The target is a LexA DNA binding domain-containing protein from Natronincola, and the sequence used may be just one domain of it.

Target sequence: MGNGKLSILRAIEKYIRENGFNPTVGEVCRSLSIYSPNKVHSYLNQLEVLGIIEKQEIFQRGAMKITDKGREVIRAYEIIG

Starting nanobody (VHH): QVQLQESGGGLVQAGGSLRLSCAASGITISGNVMAWYRQTPGKQRERIAIIFSAGSTDYVDSVKGRFTISRDDAKNTMYLQMNSLIPEDTAVYYCNLIDIGGRTTDDFWGRGTQVTVSS

In silico complex, binder last:
Amino acid sequence: MGNGKLSILRAIEKYIRENGFNPTVGEVCRSLSIYSPNKVHSYLNQLEVLGIIEKQEIFQRGAMKITDKGREVIRAYEIIG
Amino acid sequence: QVQLQESGGGLVQAGGSLRLSCAASGITISGNVMAWYRQTPGKQRERIAIIFSAGSTDYVDSVKGRFTISRDDAKNTMYLQMNSLIPEDTAVYYCNLIDIGGRTTDDFWGRGTQVTVSS
């Protein structure tokens, strides 16, 4: 299983599909079965700086939302791939 | 090996235009996110424009309406059209490719091209 930025985006998508709401950082880490929280945080920060994900502060729950630009990136990899 | 090569820089008078190109080899730009940065001596690199996989774009306020980023995936090349140039645009301009599907955190960078805007 790769540790790329795309894996993070797919984990967020899967979480939303299964649960009906956006995940927190901790929830993404658990869903990836990866035990390097620092790497997950680094990828998430990079994706946020790019505008691919954004923080969502609803009910003081620090969830992360995939933006329209993030969905564009995901779809491009589906088409290429 | 991945290479990004910028071209199109040079000396131009204020009010003029330049078009920068960034040609990629060793990696396809298709599906990936690309950006233009610029740097003046003594300052940190600044991302001025970004283009996403299907062509969505974003710009810093200082270049909105004057600069246009674009991509041609068939030619594996990104562009920056720079209009209404002012002396404050003088900088080294860098091409940046963000490999979203890669297994590393590495971004790829060109060597830069100098743009000098005279008054």

The site is mostly helical. The target offers hydrophobic Leu6, Leu47, Leu50, Ile52 and Val73, aromatic Tyr77, and charged Lys5, Lys69 and Glu72. Numbering is sequential along each chain and follows no antibody scheme.

Every substitution is made in the binder, starting from the incumbent, the best design so far. Structures and outcomes alike come from computational prediction rather than measurement.

## Trial 1: I98N/D99Q/I100E/G101K

In CDR3, Ile98 rests on target Leu50, Asp99 makes little contact, Ile100 lies against target Lys5, Leu6, Val73 and Tyr77, and the Gly101 backbone hydrogen-bonds to that tyrosine. Predicted affinity is far lower after the substitutions, and no reliable pose emerges. Polar groups may suit this hydrophobic patch poorly, though no single change can be blamed.

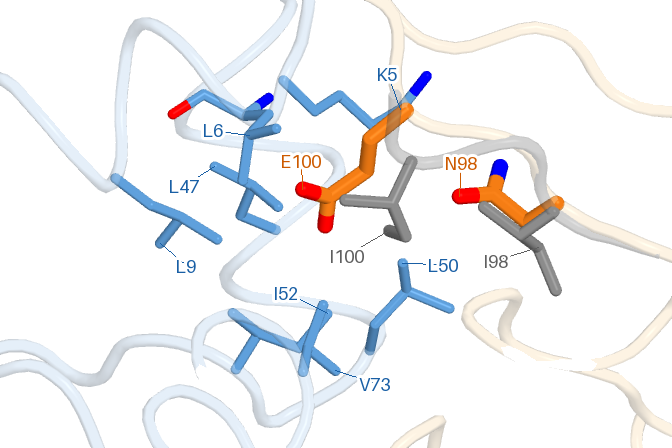
I100E and I98N overlaid on the incumbent's pose near target Leu6, Leu50 and Val73, with old side chains gray, new ones orange and target residues blue. Each close-up shows one of several predicted models, with close polar atoms joined by dashes; the discussion ignores those that don't recur across predictions.

## Trial 2: F52I/G102H

Phe52 in CDR2 contacts target Ile52 and Lys69, while Gly102 in CDR3 grazes target Gly4 and Lys5. The variant ranks far lower and cannot be placed confidently. Losing the aromatic ring or the flexible glycine could be responsible.

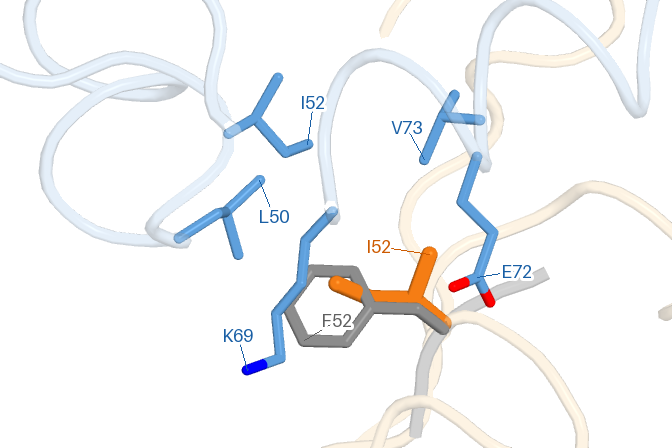
F52I overlaid on the incumbent's pose near target Ile52 and Lys69.

## Trial 3: N32I/I100Q

Asn32 in CDR1 hydrogen-bonds to target Tyr77, part of the patch that binder Ile100 covers. The modelled interface deteriorates sharply, leaving no dependable pose. Burying glutamine's amide may be costly, but Asn32's bonding group disappears too.

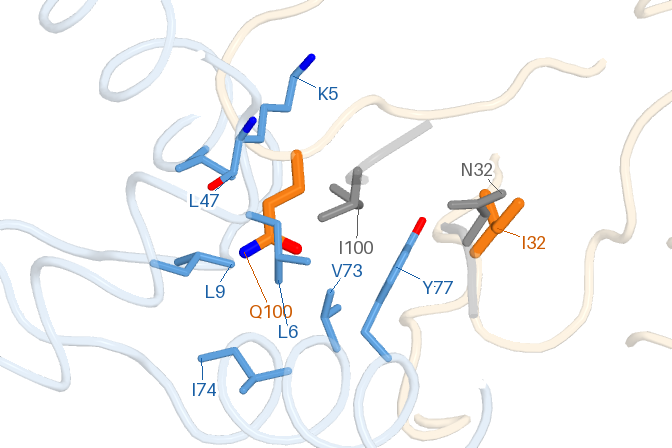
I100Q and N32I overlaid on the incumbent's pose near target Leu6, Val73 and Tyr77.

## Trial 4: S30F/G55N

Ser30 in CDR1 only brushes target Ile80, and the Gly55 backbone in CDR2 bonds to target Glu72. The pair is expected to enhance affinity and is carried forward. Phe30 rests against target Ala76, while binder positions 55 and 56 lose their backbone bonds to Glu72. Added hydrophobic contact plausibly outweighs those losses, although neither substitution is tested alone.

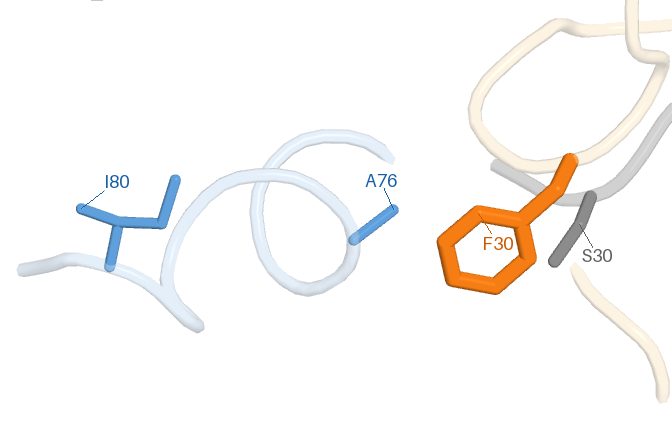
S30F beside target Ala76 and Ile80.

## Trial 5: I50F

Ile50 in CDR2 makes only glancing contact with target Leu50. With phenylalanine, predicted affinity is much lower and the pose is uncertain. There may be no room for a rigid ring here.

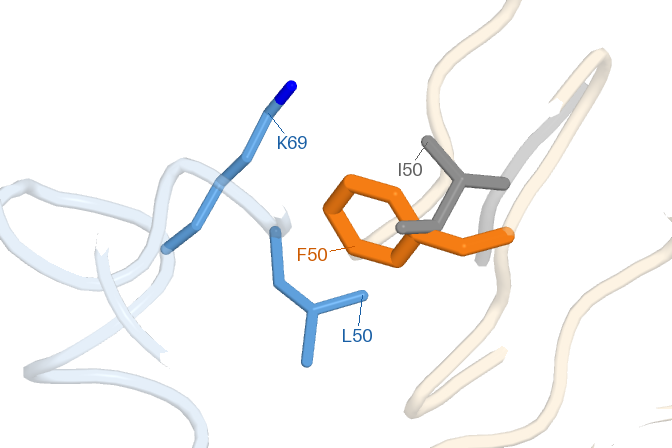
I50F near target Leu50 and Lys69.

## Trial 6: F52Y

Binder Phe52 now sits against target Leu50, Ile52, Lys69 and Val73. The modelled interface improves, making this variant the incumbent. Tyr52 keeps those contacts and adds a hydrogen bond to the backbone of target Leu50. The likely advantage is a hydroxyl that finds a partner without disturbing the ring's fit.

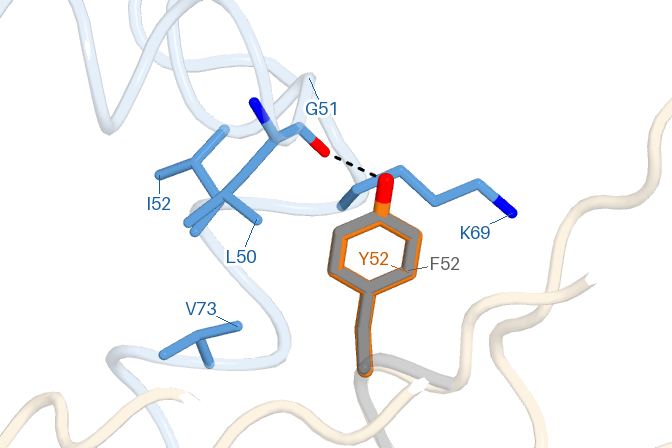
F52Y among target Leu50, Ile52, Lys69 and Val73.

## Trial 7: G101R

The backbone of binder Gly101 bonds to target Asn3 and Tyr77. Arginine is expected to reduce affinity here. It keeps the Asn3 bond but trades the Tyr77 bond for packing. Binder Phe30 also leaves target Ala76, and binder Ser53 loses its bond to target Glu72, suggesting that in this sequence context arginine shifts the wider fit.

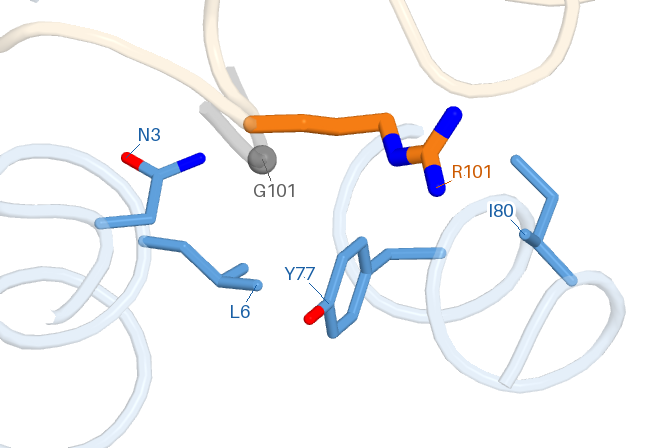
G101R near target Asn3 and Tyr77.

## Trial 8: Y52Q

Binder Tyr52 supplies both ring packing and the bond to target Leu50. Glutamine ranks far lower, with no trustworthy pose. It can form hydrogen bonds too, so the missing aromatic surface probably matters.

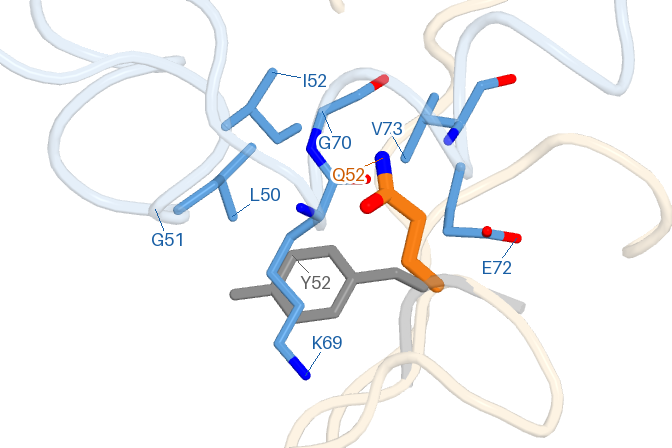
Y52Q overlaid on the incumbent's pose near target Leu50, Lys69 and Val73.

## Trial 9: F30S/A54S/N55G/G101R

Binder Phe30 touches target Ala76 and Ile80, Ala54 and Asn55 in CDR2 have no stable partners, and binder Gly101 bonds to target Asn3 and Tyr77. Predicted affinity is far lower, and the binder's placement is unclear. Undoing trial 4 may compound the penalty seen with G101R alone.

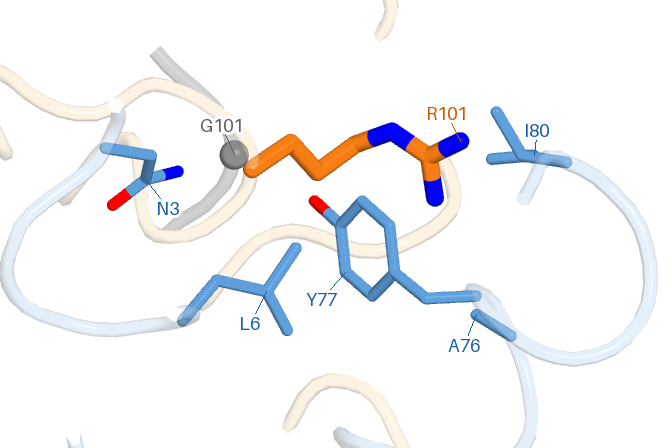
G101R overlaid on the incumbent's pose near target Asn3, Tyr77 and Ile80.

## Trial 10: I100N

Binder Ile100 nestles against target Leu6, Val73 and Tyr77. This single substitution is expected to reduce affinity greatly, and it yields no reliable pose. With position 100 isolated, the inference is firmer: a small amide is a poor replacement for hydrocarbon on this patch.

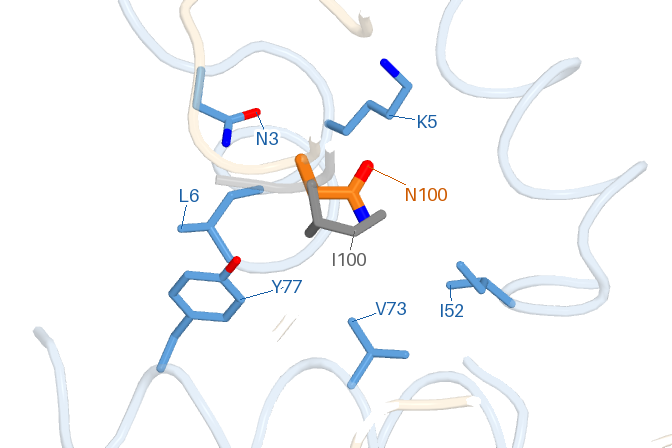
I100N overlaid on the incumbent's pose near target Leu6, Val73 and Tyr77.

## Trial 11: V33M

Val33 in CDR1 contacts target Val73. The methionine variant ranks lower. Met33 additionally reaches target Ile52, and CDR2 gains bonds to target Glu72. However, binder Tyr52 loses target Ile52, and CDR1 loses contacts with target Ala76 and Tyr77. The longer side chain may displace its neighbours.

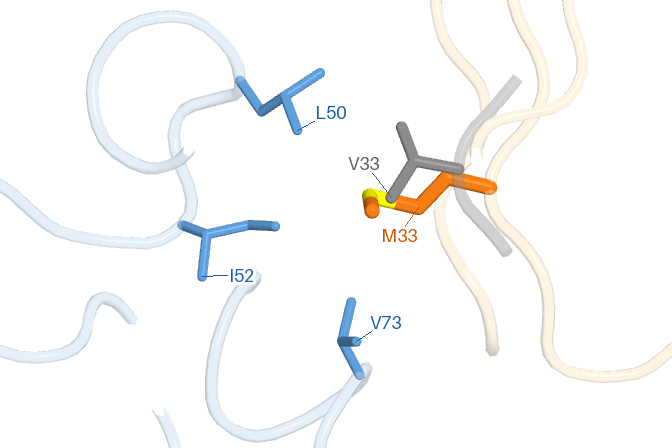
V33M beside target Leu50, Ile52 and Val73.

## Trial 12: F30S/Y52F

Binder Phe30 covers target Ala76 and Ile80, while binder Tyr52 bonds to target Leu50. On restoring the starting residues, the modelled interface deteriorates severely. Ser30 retains only the Ile80 contact, Phe52 packs without the hydrogen bond, and binder Gly31 loses its bond to target Tyr77. This fits trials 4 and 6, without dividing the cost between the positions.

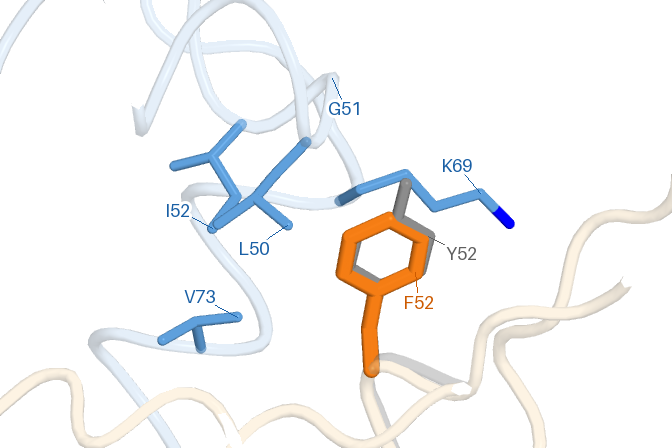
Y52F among target Leu50, Ile52, Lys69 and Val73.

## Trial 13: Y52W/S56W/T57E/T104H

In CDR2, Tyr52 bonds to target Leu50, Ser56 touches target Glu72, and the Thr57 backbone bonds to target Lys69. In CDR3, the Thr104 backbone bonds to target Lys5. The combination ranks much lower.

Trp52 keeps the Leu50 bond but packs less widely, Trp56 spreads over target Asp68, Lys69 and Glu72, Glu57 has no lasting contact, and His104 bonds to target Asn3 instead. Framework Arg47 loses its bond to target Val49. The added bulk may unseat the binder.

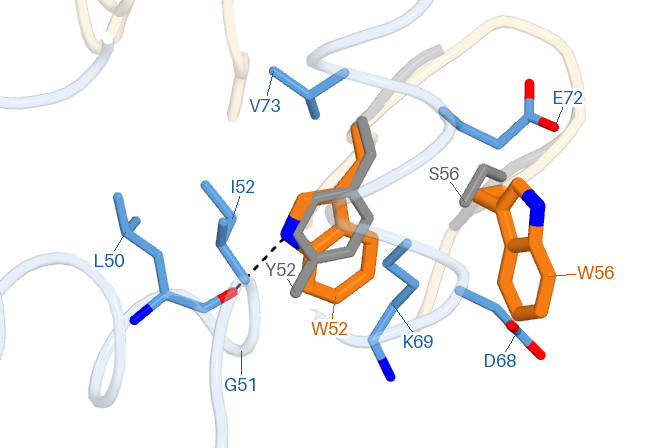
Y52W and S56W near target Leu50, Asp68, Lys69 and Glu72.

## Trial 14: T104Q

Binder Thr104 meets target Lys5 through a backbone hydrogen bond. Predicted affinity is essentially unchanged, so the incumbent stays. Gln104 has no persistent contact, which suggests that the bond contributes little.

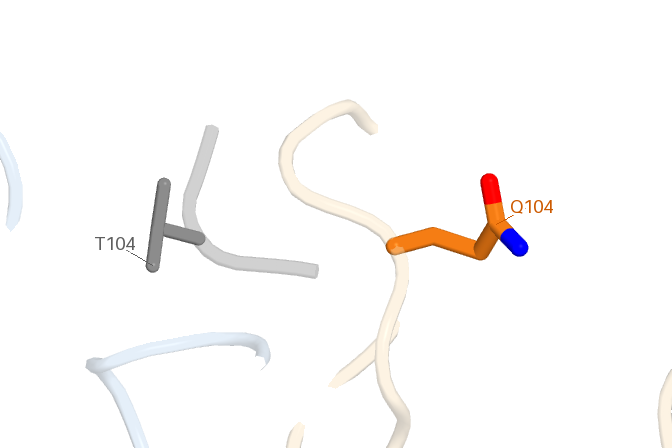
T104Q with the old binder overlaid on the new pose and no target residue close enough to draw.

## Trial 15: A54G/I100L

Binder Ala54 lacks a steady partner, whereas binder Ile100 contacts target Leu6, Val73 and Tyr77. The variant ranks about level and is not retained. Gly54 and binder Ser56 gain bonds to target Glu72, but Leu100 packs only against target Lys5, and CDR1 loses contacts. Gains and losses may cancel.

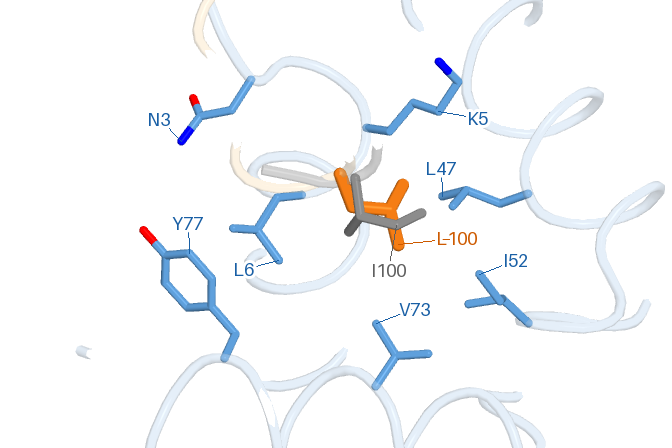
I100L near target Lys5, Leu6, Val73 and Tyr77.

## Trial 16: N32T/A54G/I100L/G101R

Binder Asn32 and Gly101 both bond to target Tyr77, binder Ile100 occupies the hydrophobic patch, and Ala54 in CDR2 remains unengaged. Predicted affinity is higher, and all four substitutions enter the incumbent.

Leu100 now contacts target Lys5, Leu6, Leu47, Ile52, Val73 and Tyr77, and its backbone pairs with those of Lys5 and Leu6. Arg101 lies against Tyr77, which Thr32 scarcely reaches. The backbone of binder residues 54 to 56 bonds to target Glu72.

G101R alone ranks lower and A54G/I100L is neutral, so context matters. Perhaps releasing Asn32's bond lets CDR3 settle deeper, but no variant isolates N32T.

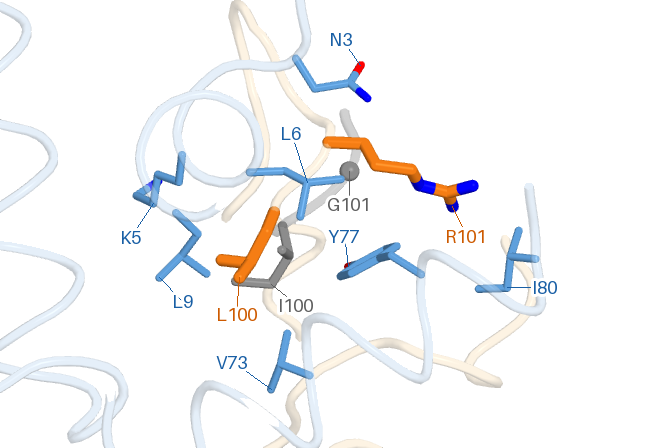
I100L and G101R near target Lys5, Leu6, Val73 and Tyr77.

## Trial 17: I50R/Y52K

Binder Ile50 skims target Leu50, while binder Tyr52 bonds to that residue's backbone and leans on target Lys69 and Val73. The pair is expected to reduce affinity steeply, and no convincing pose remains. Two positive charges probably fit badly beside hydrophobic residues and a lysine.

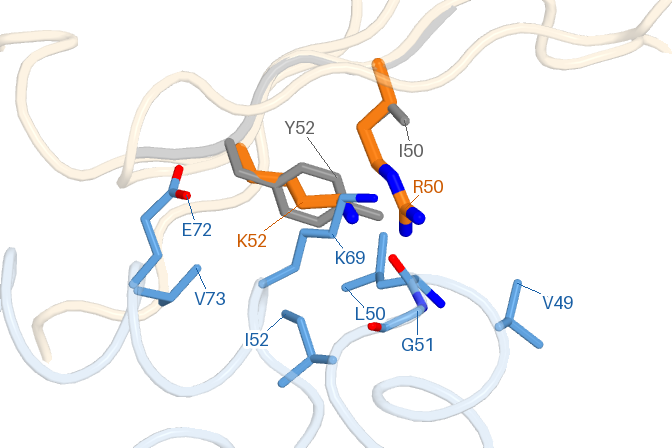
Y52K and I50R overlaid on the incumbent's pose near target Leu50, Lys69 and Val73.

## Trial 18: N55L/L100E

The backbone of binder Asn55 bonds to target Glu72, and binder Leu100 fills the patch around target Leu6. The variant ranks far lower, its pose unresolved. Burying a carboxylate is the likelier cause, given the other polar substitutions at position 100, although Leu55 may contribute.

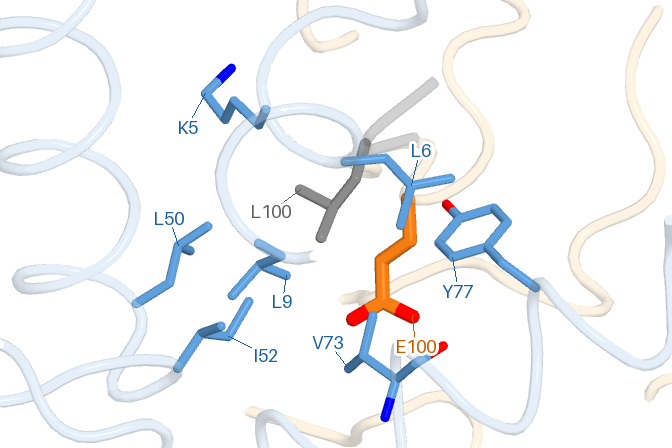
L100E overlaid on the incumbent's pose near target Leu6, Ile52, Val73 and Tyr77.

## Trial 19: N55Y

Binder Asn55 engages target Glu72 through its main chain. With tyrosine, the modelled interface is about as good, and the incumbent stands. Tyr55 makes the same backbone bond, so the side chain appears to matter little here.

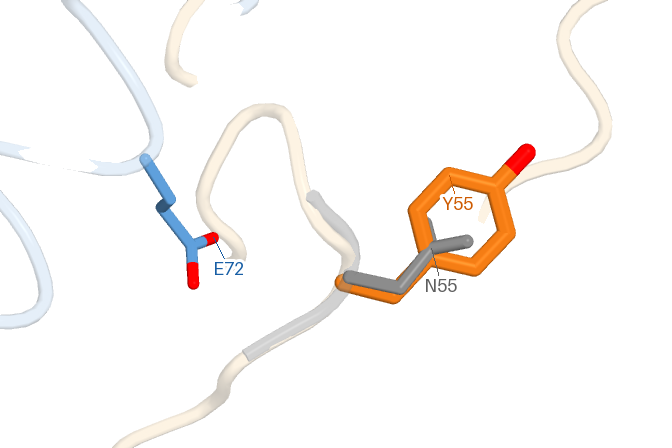
N55Y beside target Glu72.

## What the predictions favor

The best design comes from trial 16 and carries S30F/N32T/F52Y/A54G/G55N/I100L/G101R. Its predicted affinity is far higher than that of the starting design, and its interface is modelled with moderate confidence.

Final sequence: QVQLQESGGGLVQAGGSLRLSCAASGITIFGTVMAWYRQTPGKQRERIAIIYSGNSTDYVDSVKGRFTISRDDAKNTMYLQMNSLIPEDTAVYYCNLIDLRGRTTDDFWGRGTQVTVSS

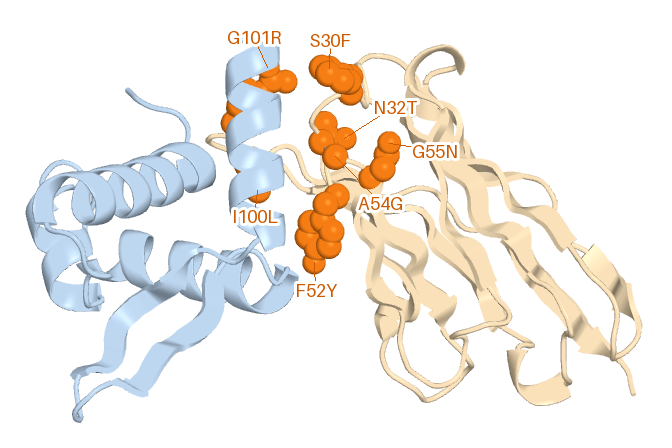
The final complex, with the target pale blue, the binder pale orange and side chains that differ from the start as orange spheres.

The predictions favor two anchors on the binder. Position 52 does best with tyrosine, whose ring lies against target Lys69 and Val73 while its hydroxyl reaches the backbone of target Leu50. Position 100 calls for an aliphatic side chain against target Leu6, Val73 and Tyr77, with leucine ranking highest when accompanied by binder Thr32, Gly54 and Arg101.

Around these anchors, the favored design sets Phe30 against target Ile79 and Ile80 and offers its CDR2 backbone to target Glu72. Binder positions 55 and 104 appear more tolerant. The predictions argue against polar or charged residues at binder position 100, losing the ring at 52, and extra bulk at 33 or 50.